# Mutating a minibinder against a Rhodosorus marinus protein

The surface this binder covers combines a polar, charged stretch of strand and loop with a small hydrophobic patch around a helix. It belongs to a cytoplasmic protein from Rhodosorus marinus, possibly a single domain of it. The 79-residue minibinder meets it through helices 1 and 3. All structures and binding effects here are predictions; nothing has been measured.

Target sequence: MVGVVITIRLIRDFEYRNVKLMVMRDVDLSCSGAELKANILKRIAEESVFVTLRRSDLNTLKIHQLSAHQYKDQNLVVNLDRDDWVIEDSDRLEDKGVSAEAEISFYNNDAYWSFKQNPVVKW

Starting binder: MSKKERRRAISNRLFEIADNVVDALMEGEPLKFSFREIHRTARITRRFLEENPDDPESKDLKELFDLYEKEVKKLEAAQ

Backbone model:
Amino acid sequence: MVGVVITIRLIRDFEYRNVKLMVMRDVDLSCSGAELKANILKRIAEESVFVTLRRSDLNTLKIHQLSAHQYKDQNLVVNLDRDDWVIEDSDRLEDKGVSAEAEISFYNNDAYWSFKQNPVVKW
Amino acid sequence: MSKKERRRAISNRLFEIADNVVDALMEGEPLKFSFREIHRTARITRRFLEENPDDPESKDLKELFDLYEKEVKKLEAAQ
Repeated sequence: MVGVVITIRLIRDFEYRNVKLMVMRDVDLSCSGAELKANILKRIAEESVFVTLRRSDLNTLKIHQLSAHQYKDQNLVVNLDRDDWVIEDSDRLEDKGVSAEAEISFYNNDAYWSFKQNPVVKW
Repeated sequence: MSKKERRRAISNRLFEIADNVVDALMEGEPLKFSFREIHRTARITRRFLEENPDDPESKDLKELFDLYEKEVKKLEAAQ
């Protein structure tokens, strides 16, 4: 299977919108959420450009958008409307509807639920 | 405002600048902050840490600040 390109939105802070993008190339859409998460964490650990994120406890994948389709709230770094778009460790990306040019958020789950209770951004 | 709020604001400012500095060094991205802003942020951070010595809640801030200073030093050496 030919791999696709997807973008990972690495979220350090929801309120301050501390987000860094990671382009993943040659992604096999039959891979699991666990495999994707492991690959992201490996790149954060190994690539100097991600050094500012190495102390962040990123643990949860959630689809931000499936393709070039616009996200409902342009001011938020994460999709708050589709909690069914969380990608579990055992899920296959293709089974969740992920395709080329998808955007997937990677964040701390506790911070997400705290933010969702009062989603106010600082700027 | 509160000490916790100030720490979080400083932490996020350090991240914003450090991230840009790293991108400038590694990817050739334009520097978005003047050295005046970079040094002022360092002074604010240093003062906060001196005012709150040995505070365990500042461990992550201190680590980020160490990284910030390291990357800024690399940027200055490259000028």

Mutations always refer to the binder. Each candidate is made from, and compared with, the current lead, which at first is the starting design.

## N12H and D23A

What happens when helix 1 takes N12H and D23A together?

Predicted affinity decreases. Binder Asn12 hydrogen-bonds to the target's Arg12 and Asp13, whereas histidine bonds to target Asn18 instead. Alanine at 23 gives up the salt bridge to target Lys20. Either change could be responsible, and neither is kept.

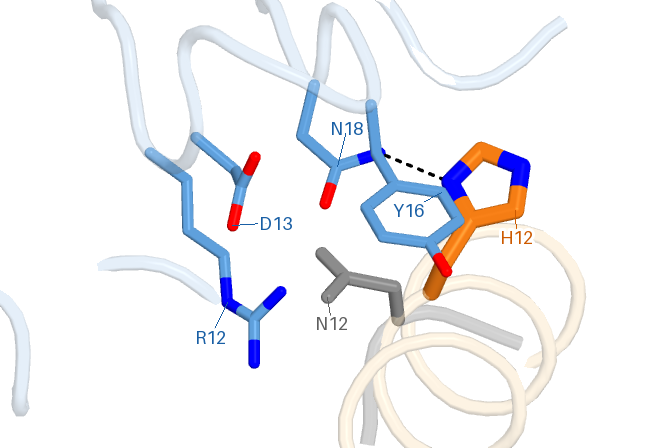
N12H beside target Arg12, Asp13, Tyr16 and Asn18, with the old side chain gray, the new one orange and target residues blue. Throughout, dashed lines are the polar contacts of just the one model drawn; a bond that most other predictions lack is treated as absent in the text.

## D23Y and L67Q

How does the binder fare with D23Y in helix 1 and L67Q in helix 3?

The modelled interaction gets weaker. Tyr23 reaches target Val49 but replaces the salt bridge to Lys20 with a hydrogen bond. Binder Leu67 rests against target Val51 and Thr52, while the polar glutamine keeps only Val51. Losing the charge, the hydrophobic cover or both may explain the drop.

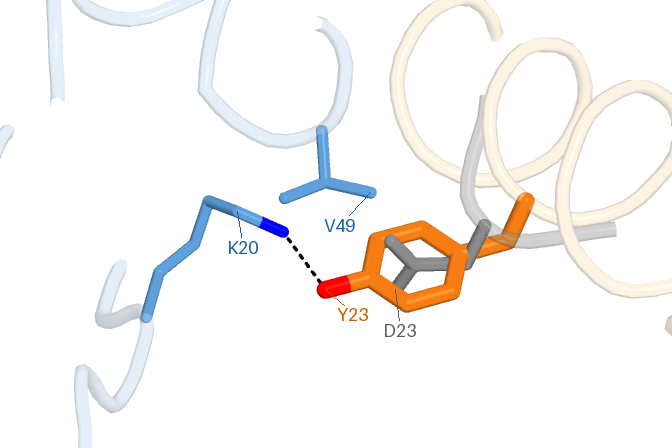
D23Y with target Lys20 and Val49.

## E27L

What does E27L do near the end of helix 1?

It is expected to help. Both glutamate and leucine lie against target Val49, so the partner is unchanged. Leucine probably suits that nonpolar side chain better than a charged group that prefers water. E27L joins the current lead.

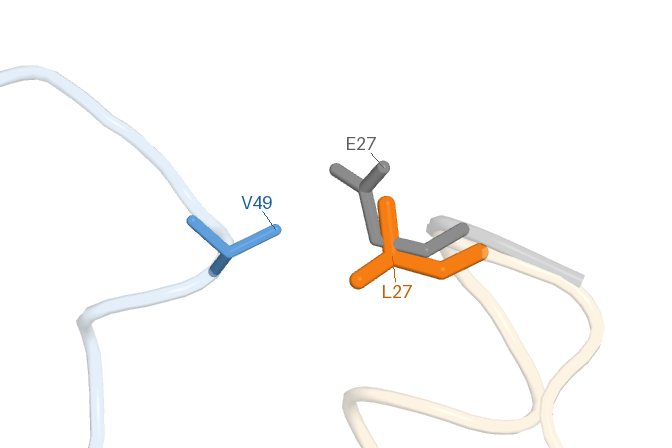
E27L next to target Val49.

## L67M

Does L67M in helix 3 change the prediction?

Yes, the candidate is less likely to bind, by the model. Methionine keeps target Val51 but trades Thr52 for Arg55. Binder Lys59 also stops sitting near the like-charged Arg55, which evidently does not compensate. Leucine's branched shape may fit this patch better than a flexible chain, and it stays.

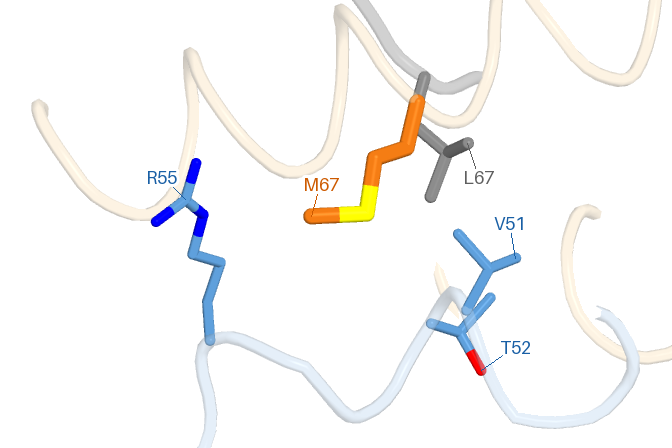
L67M with target Val51, Thr52 and Arg55.

## K59Y and L67A

What comes of pairing K59Y with L67A, both in helix 3?

The pair is expected to hurt. Tyr59 replaces a positive charge near target Arg55 with a ring that leans against it, which looks favorable. However, Ala67 only grazes target Val51, and binder Ser11 and Asn12 lose their hydrogen bonds to target Arg12 and Asp13. New contacts, from binder Leu64 to Thr52 and Asn12 to Asn18, apparently fall short.

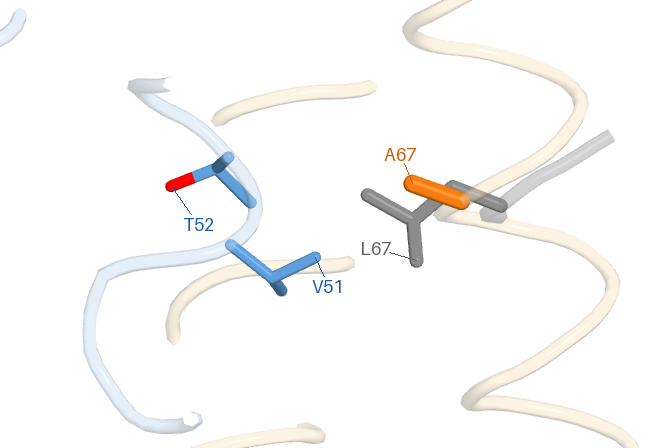
L67A with target Val51 and Thr52.

## N12I

How does helix 1 respond to N12I?

Predicted affinity decreases sharply. Isoleucine still touches target Asp13 and Tyr16, but cannot make asparagine's side-chain hydrogen bonds to Arg12 and Asp13. Neighboring binder Ser11 loses its bond to Arg12 too. This polar site seems poorly suited to a hydrocarbon side chain.

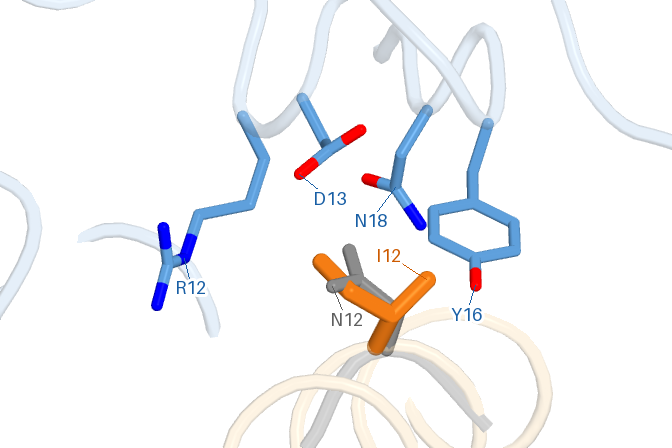
N12I among target Arg12, Asp13, Tyr16 and Asn18.

## D19E and D60S

What is the effect of D19E in helix 1 with D60S in helix 3?

The modelled interaction gets weaker. Glu19 preserves aspartate's salt bridge to target Lys20 and hydrogen bond to Thr52, and lies more closely against Thr52. Ser60 loses the salt bridge to target Arg55. That loss is the likelier cause, although the mutations are not tested apart.

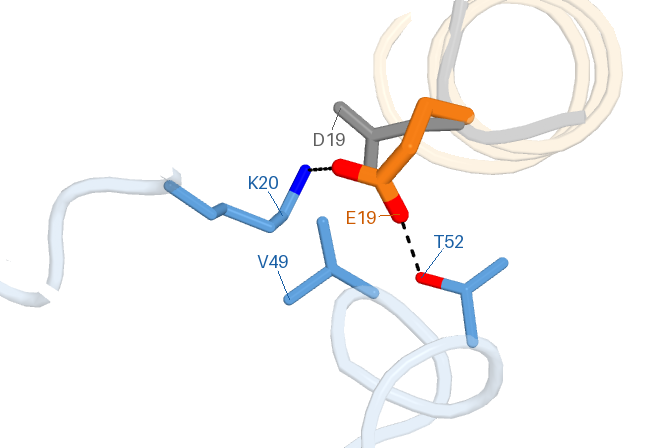
D19E with target Lys20, Val49 and Thr52.

## N12Q

What about N12Q, which lengthens the side chain by one carbon?

By the model, this candidate is much less likely to bind. Glutamine retains contact with target Tyr16, but loses the hydrogen bonds to Arg12 and Asp13 and the contact with Asn18. Since it has the same amide group as asparagine, reach and geometry probably matter as well as polarity.

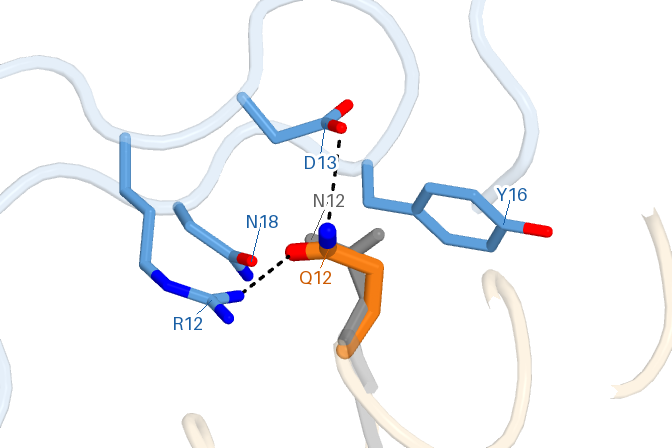
N12Q among target Arg12, Asp13, Tyr16 and Asn18.

## A9P and F15Y

Where do A9P and F15Y, both in helix 1, take the design?

Predicted affinity increases. Pro9 only brushes target Tyr16, as alanine does. Tyr15 keeps phenylalanine's contacts with target Arg12, Asn18 and Thr52, though not Leu53 here. Binder Asn12 shifts its hydrogen bonding from Arg12 and Asp13 to Asn18. Tyrosine's hydroxyl may suit these partly polar surroundings, but the contacts do not clearly explain the gain or assign credit. Both mutations enter the current lead.

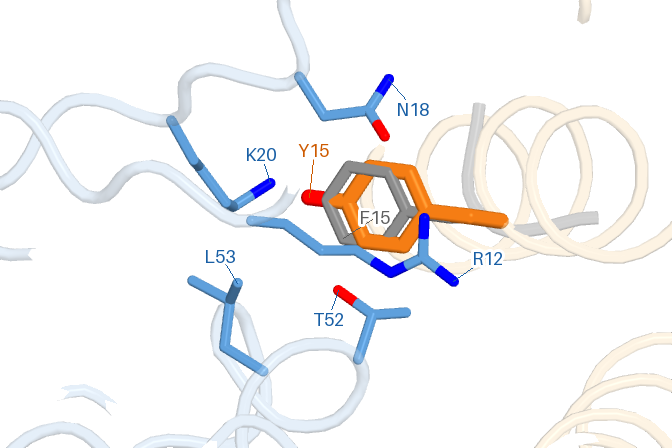
F15Y with target Arg12, Asn18, Lys20, Thr52 and Leu53.

## A18I and M26V

How do A18I and M26V perform together in helix 1?

They are expected to hurt considerably. Ile18 presses against target Thr52, which alanine hardly reaches, and position 26 moves from target Ser48 to Val49. Meanwhile binder Ser11, Tyr15 and Val22 lose contact with target Arg12, Asn18 and Val51, respectively. Extra bulk at 18 may displace the helix, though the pairing leaves that uncertain.

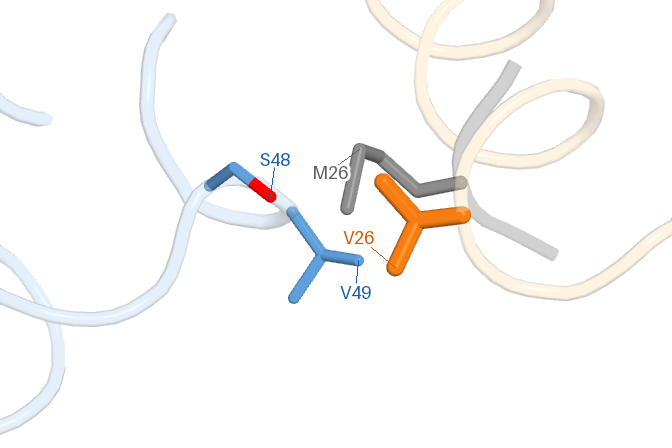
M26V beside target Ser48 and Val49.

## M26V and E71W

And if M26V is combined with E71W in helix 3?

The modelled interaction gets much weaker, and the binder has no reliable placement. In the current lead, Met26 touches target Ser48 and Glu71 skims target Val51. A large tryptophan might crowd that edge, but there are no trustworthy new contacts to check.

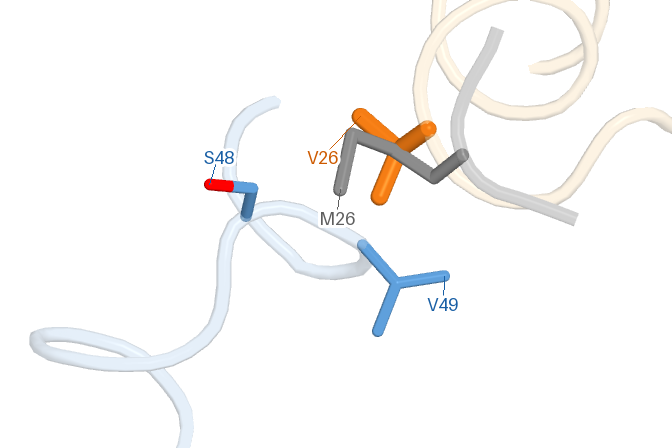
M26V near target Ser48 and Val49, with the variant laid onto the earlier design's pose.

## A18I and D23A

What follows from A18I alongside D23A in helix 1?

Predicted affinity decreases steeply, and the binding position becomes uncertain. The candidate adds bulk where Ala18 just reaches target Thr52, and removes the charge that pairs with target Lys20. Each mutation has already appeared in an unfavorable pair, so both may contribute.

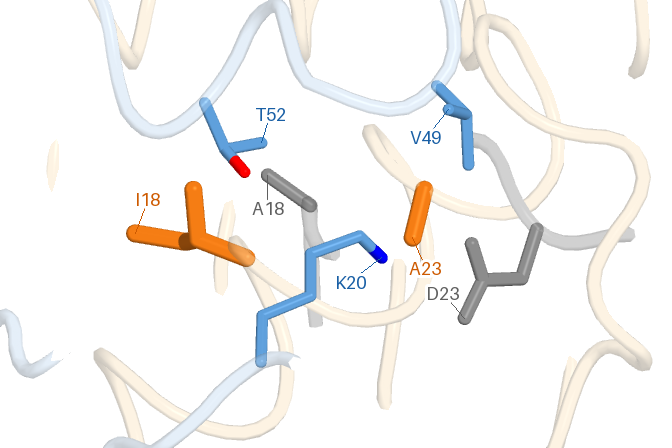
D23A and A18I near target Lys20, Val49 and Thr52, with the variant laid onto the earlier design's pose.

## A18I and D66E

How does A18I do with D66E in helix 3?

Binding is far less likely, by the model, which cannot settle on an arrangement. Binder Asp66 has no lasting target contact, and glutamate keeps its charge. Suspicion therefore falls on Ile18, shared by three strongly unfavorable candidates though never tested alone. There may be little room beside target Thr52.

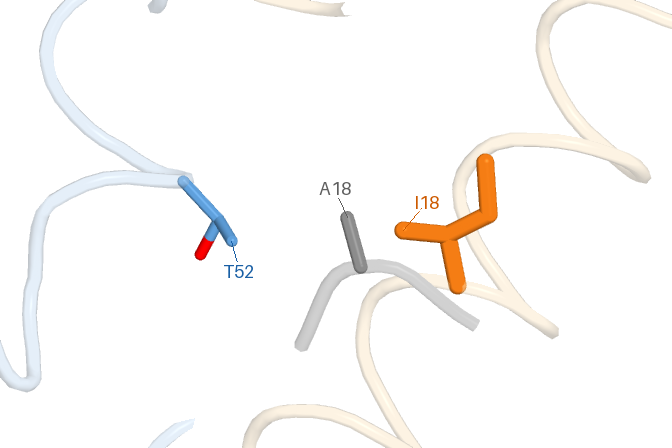
A18I beside target Thr52.

## V22A and E63R

What results from V22A in helix 1 and E63R in helix 3?

This combination is expected to hurt badly, and it yields no dependable complex. Binder Val22 nestles against target Val49 and Val51, which alanine would cover less well. Binder Glu63 forms a salt bridge with target Arg55, which arginine would repel. Either could account for the result.

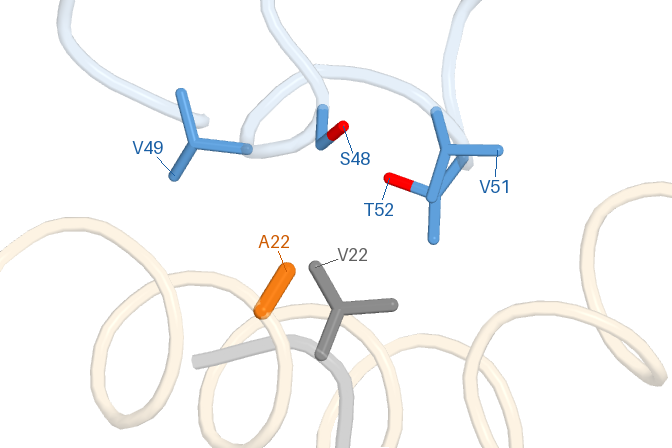
V22A with target Ser48, Val49, Val51 and Thr52.

## M26V and E29A

What does M26V give when paired with E29A in the loop after helix 1?

The modelled interaction gets stronger. Val26 keeps methionine's contact with target Ser48 and adds Val49, while position 29 makes no steady target contact before or after. The gain comes despite binder Asp19 losing its hydrogen bond to target Thr52. Compact valine may fit this loop well, with its earlier poor results reflecting its partner mutations, but an indirect effect of E29A remains possible. The current lead takes both.

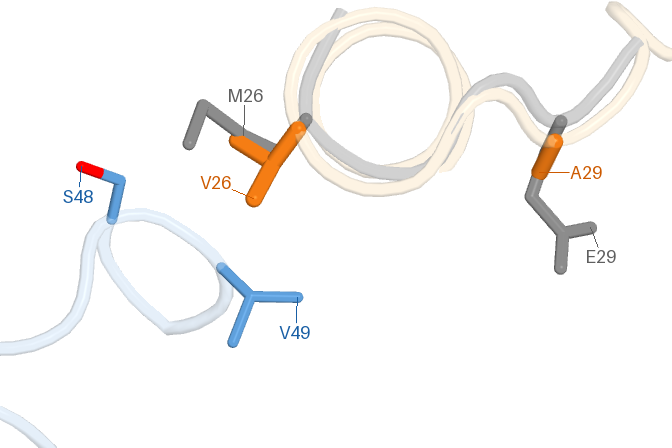
M26V and E29A, with target Ser48 and Val49.

## Y15E and D19Q

How do Y15E and D19Q affect the middle of helix 1?

Predicted affinity decreases greatly, with no credible bound position. In the current lead, the Tyr15 ring spans target Arg12, Asn18, Thr52 and Leu53, a surface glutamate is unlikely to cover as well. Neutral Gln19 also cannot reproduce aspartate's salt bridge to target Lys20. Their separate costs are unknown.

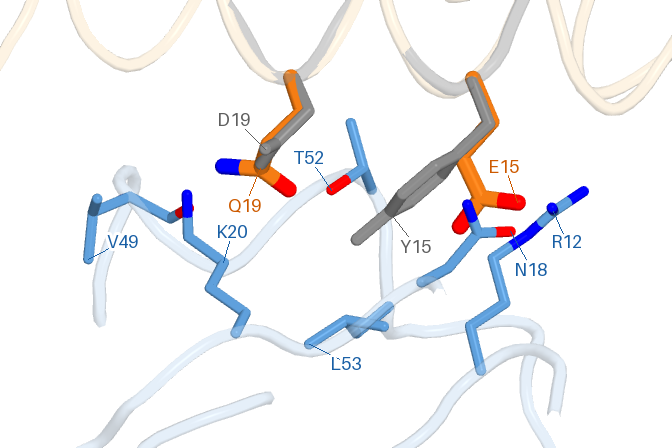
Y15E and D19Q near target Arg12, Asn18, Lys20, Val49, Thr52 and Leu53, with the variant laid onto the earlier design's pose.

## N12H

What does N12H do on its own?

It makes the design much less likely to bind, by the model. Like asparagine in the current lead, histidine touches target Tyr16 and hydrogen-bonds to Asn18. Binder Asp19 and Glu63 even add contact with target Lys20 and Arg55. The contacts do not explain this drop.

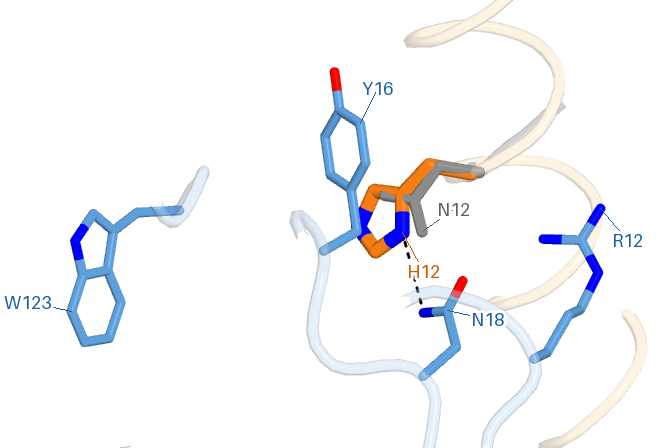
N12H with target Arg12, Tyr16, Asn18 and Trp123.

## N12H and V26Q

What happens with N12H and V26Q together in helix 1?

The modelled interaction gets far weaker. His12 keeps target Tyr16 but lacks the bond to Asn18, and binder Arg8 and Ser11 lose contact with target Tyr16 and Arg12, respectively. Gln26 touches target Ser48 and Val49, as valine does. N12H alone is already strongly unfavorable, so this says little about glutamine.

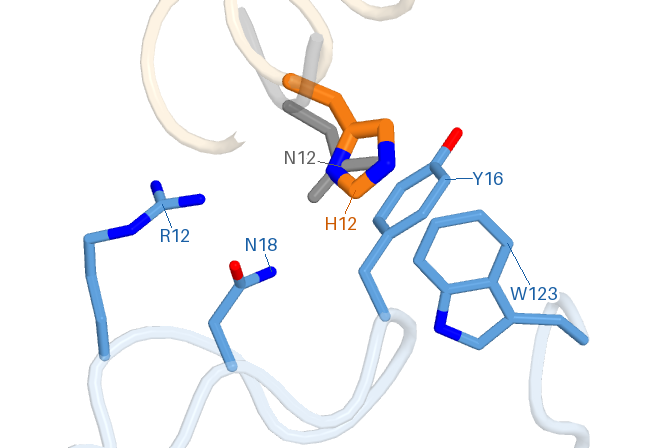
N12H with target Arg12, Tyr16, Asn18 and Trp123.

## What this target wants from a binder

The best design carries A9P, F15Y, M26V, E27L and E29A. Its predicted affinity is far higher than the starting binder's, and its interface is modelled with confidence.

Final binder: MSKKERRRPISNRLYEIADNVVDALVLGAPLKFSFREIHRTARITRRFLEENPDDPESKDLKELFDLYEKEVKKLEAAQ

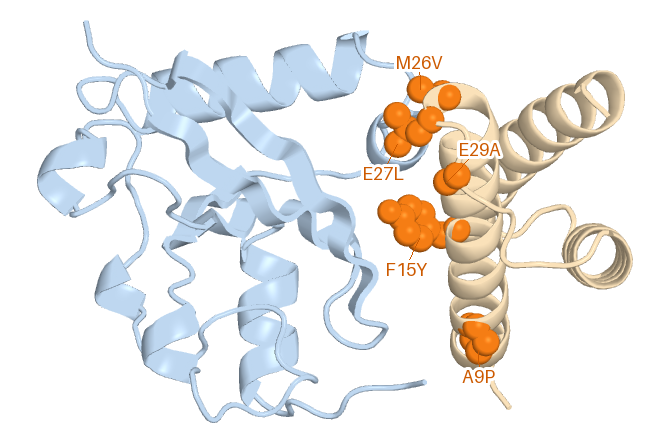
The final complex, with the target pale blue, the binder pale orange and side chains that differ from the start as orange spheres.

On the polar side, the predictions favor binder Arg8 pairing with target Asp13 and Glu15, Ser11 bonding to Arg12, and asparagine at 12 against Tyr16 and Asn18. An aromatic ring at binder position 15, tyrosine in the best design, links this region to target Thr52 and Leu53.

Around target Val49 and Val51, they favor branched hydrophobic side chains: binder Val22, Val26, Leu27 and Leu67. They also favor acids at binder 19 and 23 for target Lys20, and at 60 and 63 for target Arg55.

The clearest things to avoid, each tested alone, are isoleucine, glutamine or histidine at binder position 12 and methionine at 67. Paired mutations suggest, less firmly, avoiding bulk at 18 or 71, shrinking Val22, replacing the ring at 15 with an acid, and removing or reversing the charges that face the target's lysine and arginine.